The target is the riboflavin biosynthesis acetyltransferase RibT from Pediococcus stilesii.

Target sequence: MLVKYSESKKQIAMGLLSMVKEFNTIEVVQLVLGRFSKKNRQIYLERRNGTYIGIVMIILEEDCLVIERMAFIANEETVFNENEIIRSLKSIYPDRRIMGSLKTSAIIERFEMGQVNED

Starting antibody Fv, numbered sequentially along each chain: VH: QVQLQQSGPEVVKPGASVKMSCKASGYTFTGYNMHWVRQKPGQGLDWIGYIFTKFGTSDYDEKFKGKATLTSDTSTSTAYMELSSLRSEDTAVYYCARTLLGIFSDFIFAYWGQGTLVTVSS VL: DIVMTQSPDSLAVSLGERVTMNCKSSQSLDEGNSGKSLLAWYQQKPGQSPKLLIYWASTRASGVPDRFSGSGSGTDFTLTISSVQAEDVAVYYCQQNYDGATFGGGTKLEIK

In silico complex, binder last:
Amino acid sequence: MLVKYSESKKQIAMGLLSMVKEFNTIEVVQLVLGRFSKKNRQIYLERRNGTYIGIVMIILEEDCLVIERMAFIANEETVFNENEIIRSLKSIYPDRRIMGSLKTSAIIERFEMGQVNED
Amino acid sequence: QVQLQQSGPEVVKPGASVKMSCKASGYTFTGYNMHWVRQKPGQGLDWIGYIFTKFGTSDYDEKFKGKATLTSDTSTSTAYMELSSLRSEDTAVYYCARTLLGIFSDFIFAYWGQGTLVTVSS
Amino acid sequence: DIVMTQSPDSLAVSLGERVTMNCKSSQSLDEGNSGKSLLAWYQQKPGQSPKLLIYWASTRASGVPDRFSGSGSGTDFTLTISSVQAEDVAVYYCQQNYDGATFGGGTKLEIK
């Protein structure tokens, strides 16, 4: 279940973001997190059975939602968990088309392929 | 067996600082966060803040910012709290507490130290 | 900030009686539609550290006797002791973990 970021979750969010290879120091993670709290940006944490297993960073535009980045704790980066986050975002933002970034395009493509198979 | 052993009682004068310890055993120290809770004499429990042990970083409840400083030493599995500019109203028992689940989890306090009594008197 | 209010402040009962005590939060502690509420109960016996009894409003912690049960959702929560024992003399605290951590003021249980 997606939970909206709040300052009380800052250290957990930093820990989840540190799983991204490009974010290799606390200072980089702090900058990314601080920068992402501006403009039409939102951060959600995937909470499951008392544990925050993932984080998703999104950019809200007028007619679309861009998934900028996803990160997960070890062994939780799965197609199922990625798809559950996308489904949750579609429920939260039903009037926006979900799009990928350079870092997340493959995740979105895979989700869209799975939706075709549902038909 | 999870155990949290806290340092002994402190008697100090107003204006002083005190640093207490919480030594953890029976688990991997960096796998769980360490929280601190105050209990004034005859009163309830106040959450102070915690150490995110993966990074050694900390967060505090607003009323303890500038009063409490939380640090840790992963090589000795020990968490520390320093209280500064002590006043008589800071007289309390201070507990360390470990979460039920790992570092990415809810603030549910499954294991508690025995408490450190800090007495501030003139 | 989430405010936690417990009632009553104290109560005295006879051995074997059923006891209920209440905890109210200033906002919902529910985790969506999961059926879980982010509320914990602690027991603190005289001269001892707090002990976790209940988490997620109704889940009993390991080693806690069956006579302790938690219930409620949203903003209203109850701790029940089905048959009070002498060793249950304590102060009971509720605690939200929806956003940070906040404890209630406690309910003191005594034996007549």
């Amino acid at each position: 279940m997606l939970v909206k970021y709040s300052e009380s979750k800052k250290q957990i969010a930093m820990g989840l973001l540190s799983m991204v290879k490009e974010f290799n120091t606390i200072e980089v993670v702090q900058l990314v997190l601080g920068r992402f709290s501006k403009k039409n940006r939102q951060i959600y944490l995937e909470r499951r059975n008392g544990t925050y297993i993932g984080i998703v960073m999104i950019i809200l535009e007028e007619d679309c939602l861009v998934i900028e980045r996803m990160a997960f704790i070890a062994n939780e980066e799965t197609v199922f968990n990625e798809n559950e986050i996308i489904r949750s975002l579609k429920s939260i933002y039903p009037d926006r088309r979900i799009m990928g970034s350079l870092k997340t395009s493959a995740i979105i493509e895979r989700f869209e392929m799975g939706q075709v198979n549902e038909d | 067996q999870v155990q949290l052993q806290q340092s002994g009682p402190e008697v100090v004068k107003p204006g002083a600082s005190v640093k207490m310890s919480c030594k953890a055993s029976g688990y991997t120290f960096t796998g769980y966060n360490m929280h601190w809770v105050r209990q004034k004499p005859g009163q309830g429990l106040d959450w102070i803040g915690y150490i995110f042990t993966k990074f050694g970083t900390s967060d505090y409840d607003e009323k303890f910012k500038g009063k409490a400083t939380l640090t840790s030493d992963t090589s000795t599995s020990t968490a520390y709290m320093e209280l500064s500019s002590l006043r008589s109203e800071d007289t309390a028992v201070y507990y360390c507490a470990r979460t039920l689940l790992g570092i990415f989890s809810d603030f549910i306090f499954a294991y508690w130290g025995q408490g450190t009594l800090v007495t501030v008197s003139s | 900030d989430i405010v936690m209010t417990q009632s009553p402040d104290s109560l005295a009962v006879s051995l074997g009686e059923r006891v209920t005590m209440n905890c109210k939060s200033s906002q919902s502690l529910d985790e969506g539609n999961s059926g879980k509420s982010l509320l914990a109960w602690y027991q603190q016996k005289p001269g001892q550290s707090p002990k976790l009894l209940i988490y997620w409003a109704s889940t009993r912690a390991s080693g806690v006797p069956d006579r302790f049960s938690g219930s409620g959702s949203g903003t209203d929560f109850t701790l029940t002791i089905s048959s009070v024992q002498a060793e249950d003399v304590a102060v009971y605290y509720c605690q939200q973990n929806y956003d940070g951590a906040t404890f209630g003021g406690g309910t003191k249980l005594e034996i007549k």

Every structure and outcome here is a computed prediction, not a laboratory measurement.

Q: What happens when heavy S105→G and light N97→D are made together?

A: Heavy S105, in CDR-H3, only grazes target I12, G50 and T51, while light N97, in CDR-L3, has no steady target contact. The pair is predicted to improve binding and becomes the template. Neither position changes its contacts, so these don't explain the gain, and neither mutation can take the credit alone.

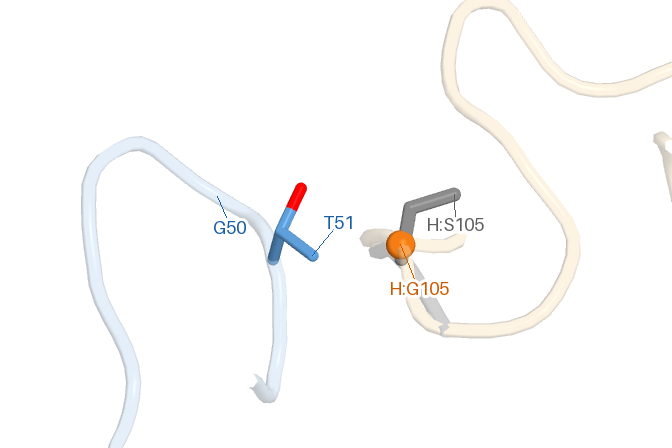
Heavy S105→G beside target G50 and T51, with the old side chain in gray, the new one in orange and target residues in blue. In every panel, a dashed line is a polar contact in that particular model; the description keeps to bonds found in a majority of the models.

Q: What does heavy S58→T do?

A: This CDR-H2 serine just brushes target Q11. Predicted binding stays about the same, so the template is unchanged. T58 hydrogen-bonds to Q11 through its backbone, and heavy F55 loses its packing on target M14. A backbone bond needs no particular side chain, which may be why the extra methyl matters little.

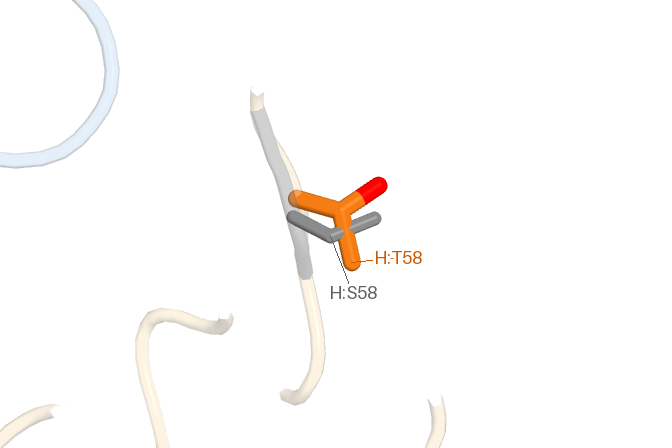
Heavy S58→T, with no target residue near enough to be drawn.

Q: How does heavy F52→H fare?

A: F52, in CDR-H2, rests against Q11, I12 and G15 on a target helix. The mutation is computed to be strongly unfavorable. The variant has no reliable pose, so its contacts can't be read. Glycine leaves an exposed patch of helix that a flat, nonpolar ring can cover, and the more polar histidine is probably a poor substitute.

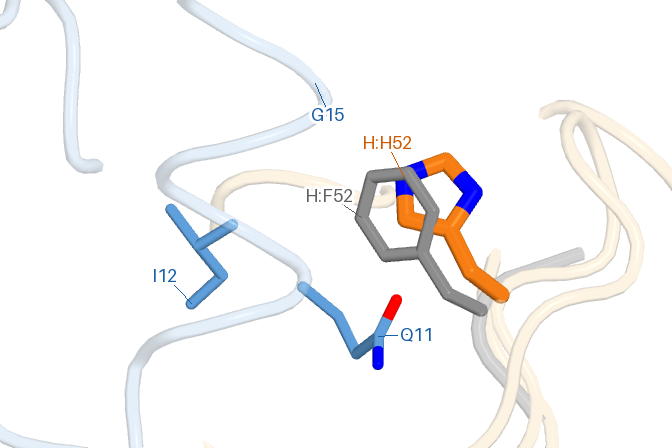
Heavy F52→H with target Q11, I12 and G15.

Q: What about heavy T57→H?

A: T57, also in CDR-H2, hydrogen-bonds to target Q11. Histidine here is predicted to impair binding. It packs against Q11 and I26 but gives up the hydrogen bond, while heavy F55 loses target M14 and heavy F104 loses target M19. The larger ring likely disturbs its neighbors' fit along the helix.

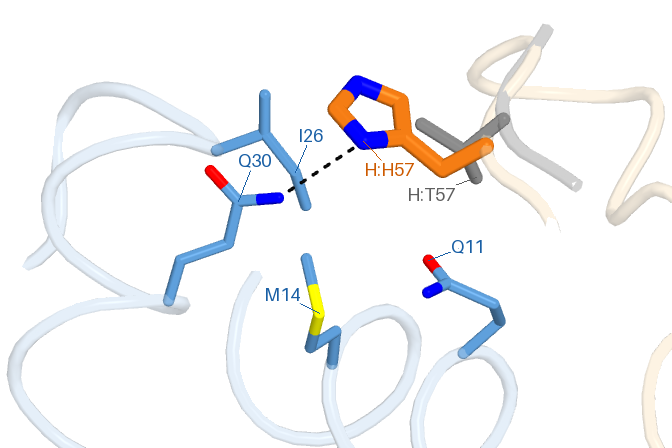
Heavy T57→H with target Q11, M14, I26 and Q30.

Q: What follows from heavy F52→G?

A: This removes the ring covering target Q11, I12 and G15. The result is computed to be unfavorable, though less so than histidine. G52 barely reaches Q11, and heavy F55 comes off G15. Heavy Y50 and D59 gain hydrogen bonds to the target backbone, but these apparently cannot replace the lost nonpolar packing.

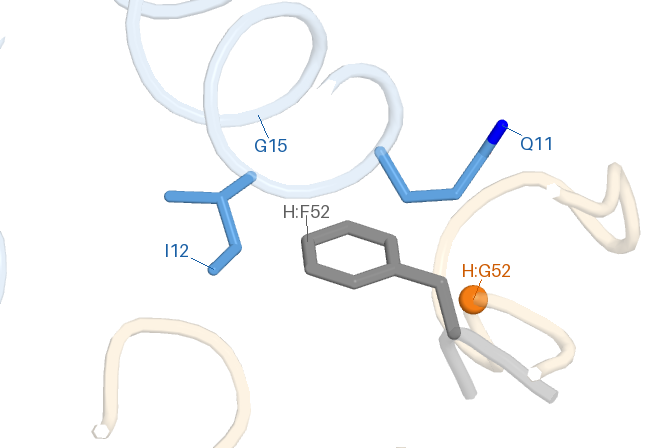
Heavy F52→G with target Q11, I12 and G15.

Q: How does heavy D106→H change things?

A: D106, in CDR-H3, forms a salt bridge with target R47 and lies against G50, sharing a backbone hydrogen bond with it. The swap is predicted to impair binding. H106 keeps the G50 contacts, and both packs against and hydrogen-bonds to R47 and Y52, but the salt bridge is gone. Light-chain contacts shift too, with W56 leaving target G50. A compact negative charge probably suits the arginine better than a ring does.

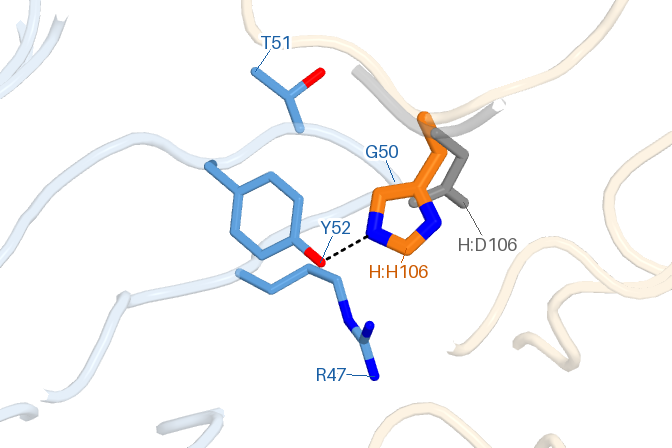
Heavy D106→H with target R47, G50, T51 and Y52.

Q: And heavy D106→Y?

A: The same aspartate, paired with target R47 and set against G50, now becomes tyrosine. This is computed to be highly unfavorable, and no dependable pose emerges. Both replacements remove the charge, and tyrosine's greater bulk may explain its larger penalty.

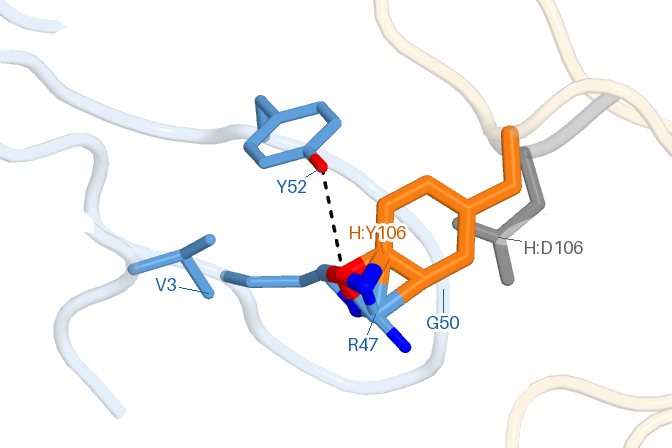
Heavy D106→Y with target V3, R47, G50 and Y52.

Q: What is the effect of heavy F55→K?

A: In the template, this CDR-H2 phenylalanine lies across target M14, G15 and I26. Lysine is predicted to impair binding. It only skims S18, and new contacts from heavy Y50, T57 and D59 don't make up the difference. A flexible, charged side chain seems ill suited to this largely nonpolar patch.

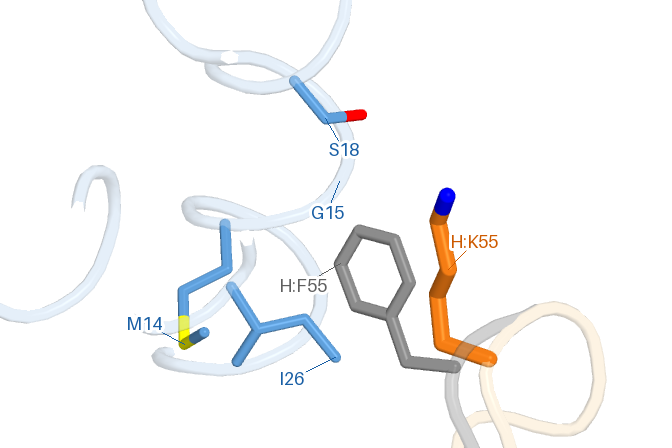
Heavy F55→K with target M14, G15, S18 and I26.

Q: Where does heavy G105→V lead?

A: The glycine carried forward from the first variant lightly touches target I12, G50 and T51. Valine is predicted to impair binding severely, leaving no trustworthy pose. Since both serine and glycine are accommodated, the likely problem is branched bulk, which could crowd the target or distort the loop between heavy F104 and D106.

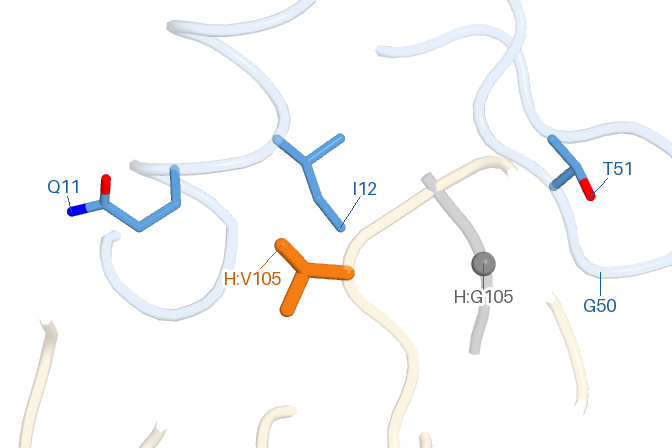
Heavy G105→V laid onto the earlier design's pose, with target Q11, I12, G50 and T51.

Q: What does heavy K54→H bring?

A: K54, in CDR-H2, makes only glancing contact with target G15, S18 and M19. The mutation is computed to be roughly neutral and is not kept. H54 just brushes S18, suggesting that neither side chain contributes much at this edge of the interface.

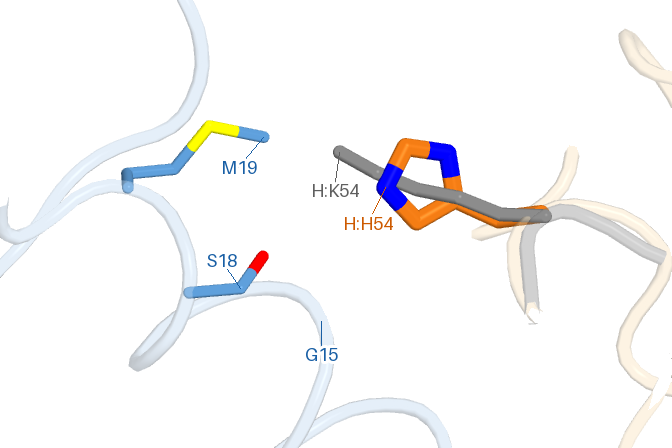
Heavy K54→H with target G15, S18 and M19.

Q: How do heavy L101→F and light E31→Y fare together?

A: Heavy L101, in CDR-H3, sits against target G50. Light E31, in CDR-L1, packs on M1 and R47 and forms a salt bridge with the latter. The combination is computed to be unfavorable. Both rings retain the old packing, and heavy W47, Y50 and T57 gain contacts, but E31's salt bridge disappears. That loss is a plausible cause, although the two mutations can't be separated.

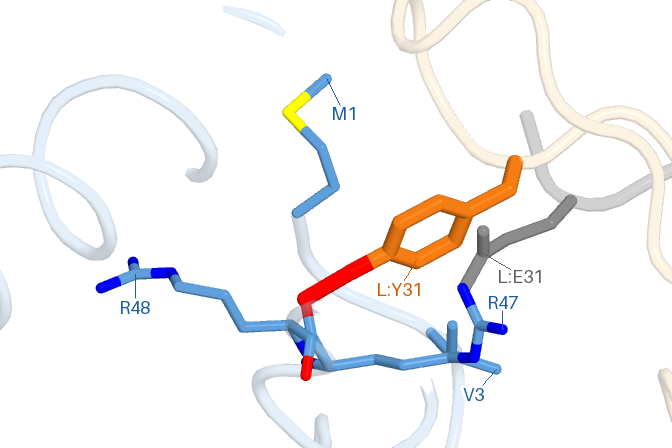
Light E31→Y with target M1, V3, R47 and R48.

Q: What happens with light L38→M?

A: L38, in CDR-L1, leans on target R47. Methionine is predicted to improve binding, and this variant becomes the template. M38 still packs on R47, where its flexible, unbranched chain may fit better. Elsewhere, heavy W47 now packs on target S8, heavy Y50 hydrogen-bonds to the S8 backbone, and heavy T57 packs on Q11. The previous variant gains these same contacts, so they alone don't explain the improvement.

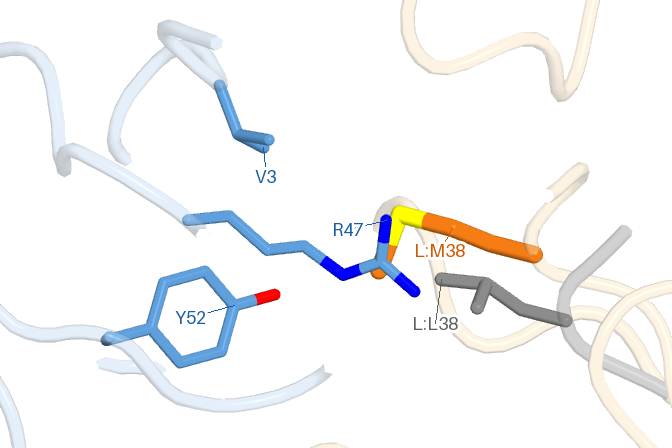
Light L38→M with target V3, R47 and Y52.

Q: What comes of heavy F52→Q?

A: F52 still covers target Q11, I12 and G15. Glutamine is computed to be very unfavorable. It packs only on Q11, while heavy W47 and Y50 lose their S8 contacts and heavy F55 loses I26. Both polar replacements fare worse against their templates than glycine does, suggesting that a polar group on this patch costs more than a gap.

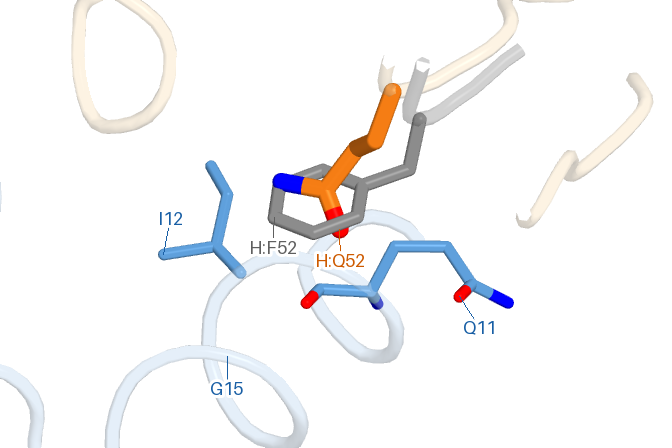
Heavy F52→Q with target Q11, I12 and G15.

Q: How does heavy D59→S turn out?

A: D59, in CDR-H2, packs against target S8, K10 and Q11, hydrogen-bonding to Q11 and to the backbone of K10 and Q11. Serine is predicted to improve binding and joins the template. S59 keeps only a hydrogen bond to Q11, and heavy T57 loses its packing there. However, heavy Y50 gains a bond to the Q11 backbone, heavy F55 packs on S18, and heavy F107 packs on K9. The smaller, neutral side chain may let the surrounding loops settle more closely.

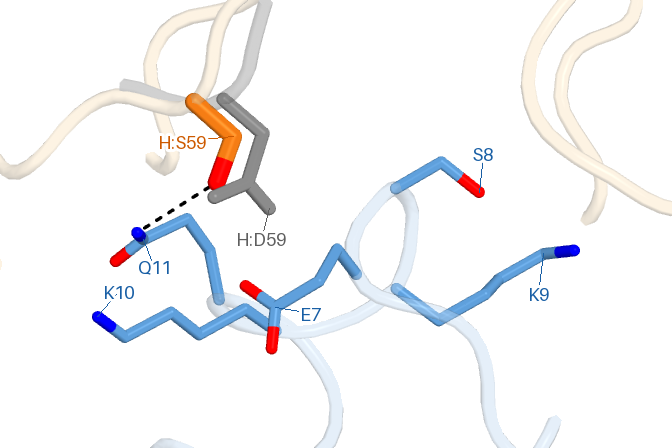
Heavy D59→S with target E7, S8, K9, K10 and Q11.

This last variant is the best overall, carrying heavy D59→S and S105→G with light L38→M and N97→D. It has a confidently modelled interface and is predicted to bind far better than the starting design.

Final sequence: VH: QVQLQQSGPEVVKPGASVKMSCKASGYTFTGYNMHWVRQKPGQGLDWIGYIFTKFGTSSYDEKFKGKATLTSDTSTSTAYMELSSLRSEDTAVYYCARTLLGIFGDFIFAYWGQGTLVTVSS VL: DIVMTQSPDSLAVSLGERVTMNCKSSQSLDEGNSGKSMLAWYQQKPGQSPKLLIYWASTRASGVPDRFSGSGSGTDFTLTISSVQAEDVAVYYCQQDYDGATFGGGTKLEIK

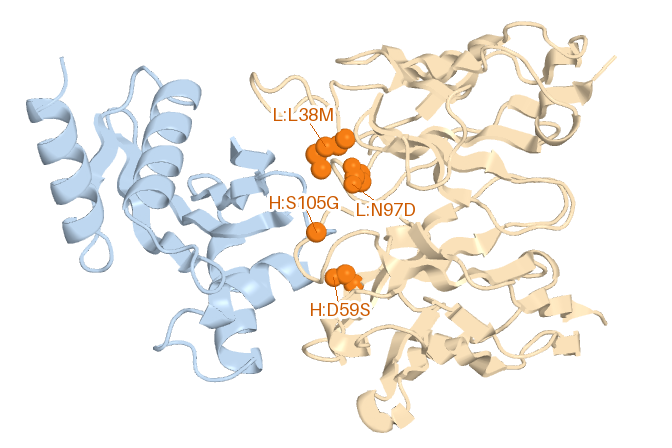
The final complex, with the target in pale blue, the binder in pale orange and side chains that differ from the start as orange spheres.

For this target, the predictions favor nonpolar aromatic cover on the helical surface around G15, with phenylalanine at heavy 52 and 55. Heavy F104 also packs there and bonds to the target Y52 backbone, though it is never varied. Target Q11 is best served by small hydrogen-bonding side chains, namely heavy T57 and S59.

Near target R47 and G50, the predictions favor aspartate at heavy 106, methionine at light 38 and very little bulk at heavy 105. The case for light E31 is less certain, since it is changed only in a pair and its salt bridge is absent from the final model. Heavy 54 and 58 tolerate the swaps tried.

The changes to avoid are polar residues or glycine at heavy 52, lysine at heavy 55, histidine at heavy 57, branched bulk at heavy 105 and rings in place of heavy D106.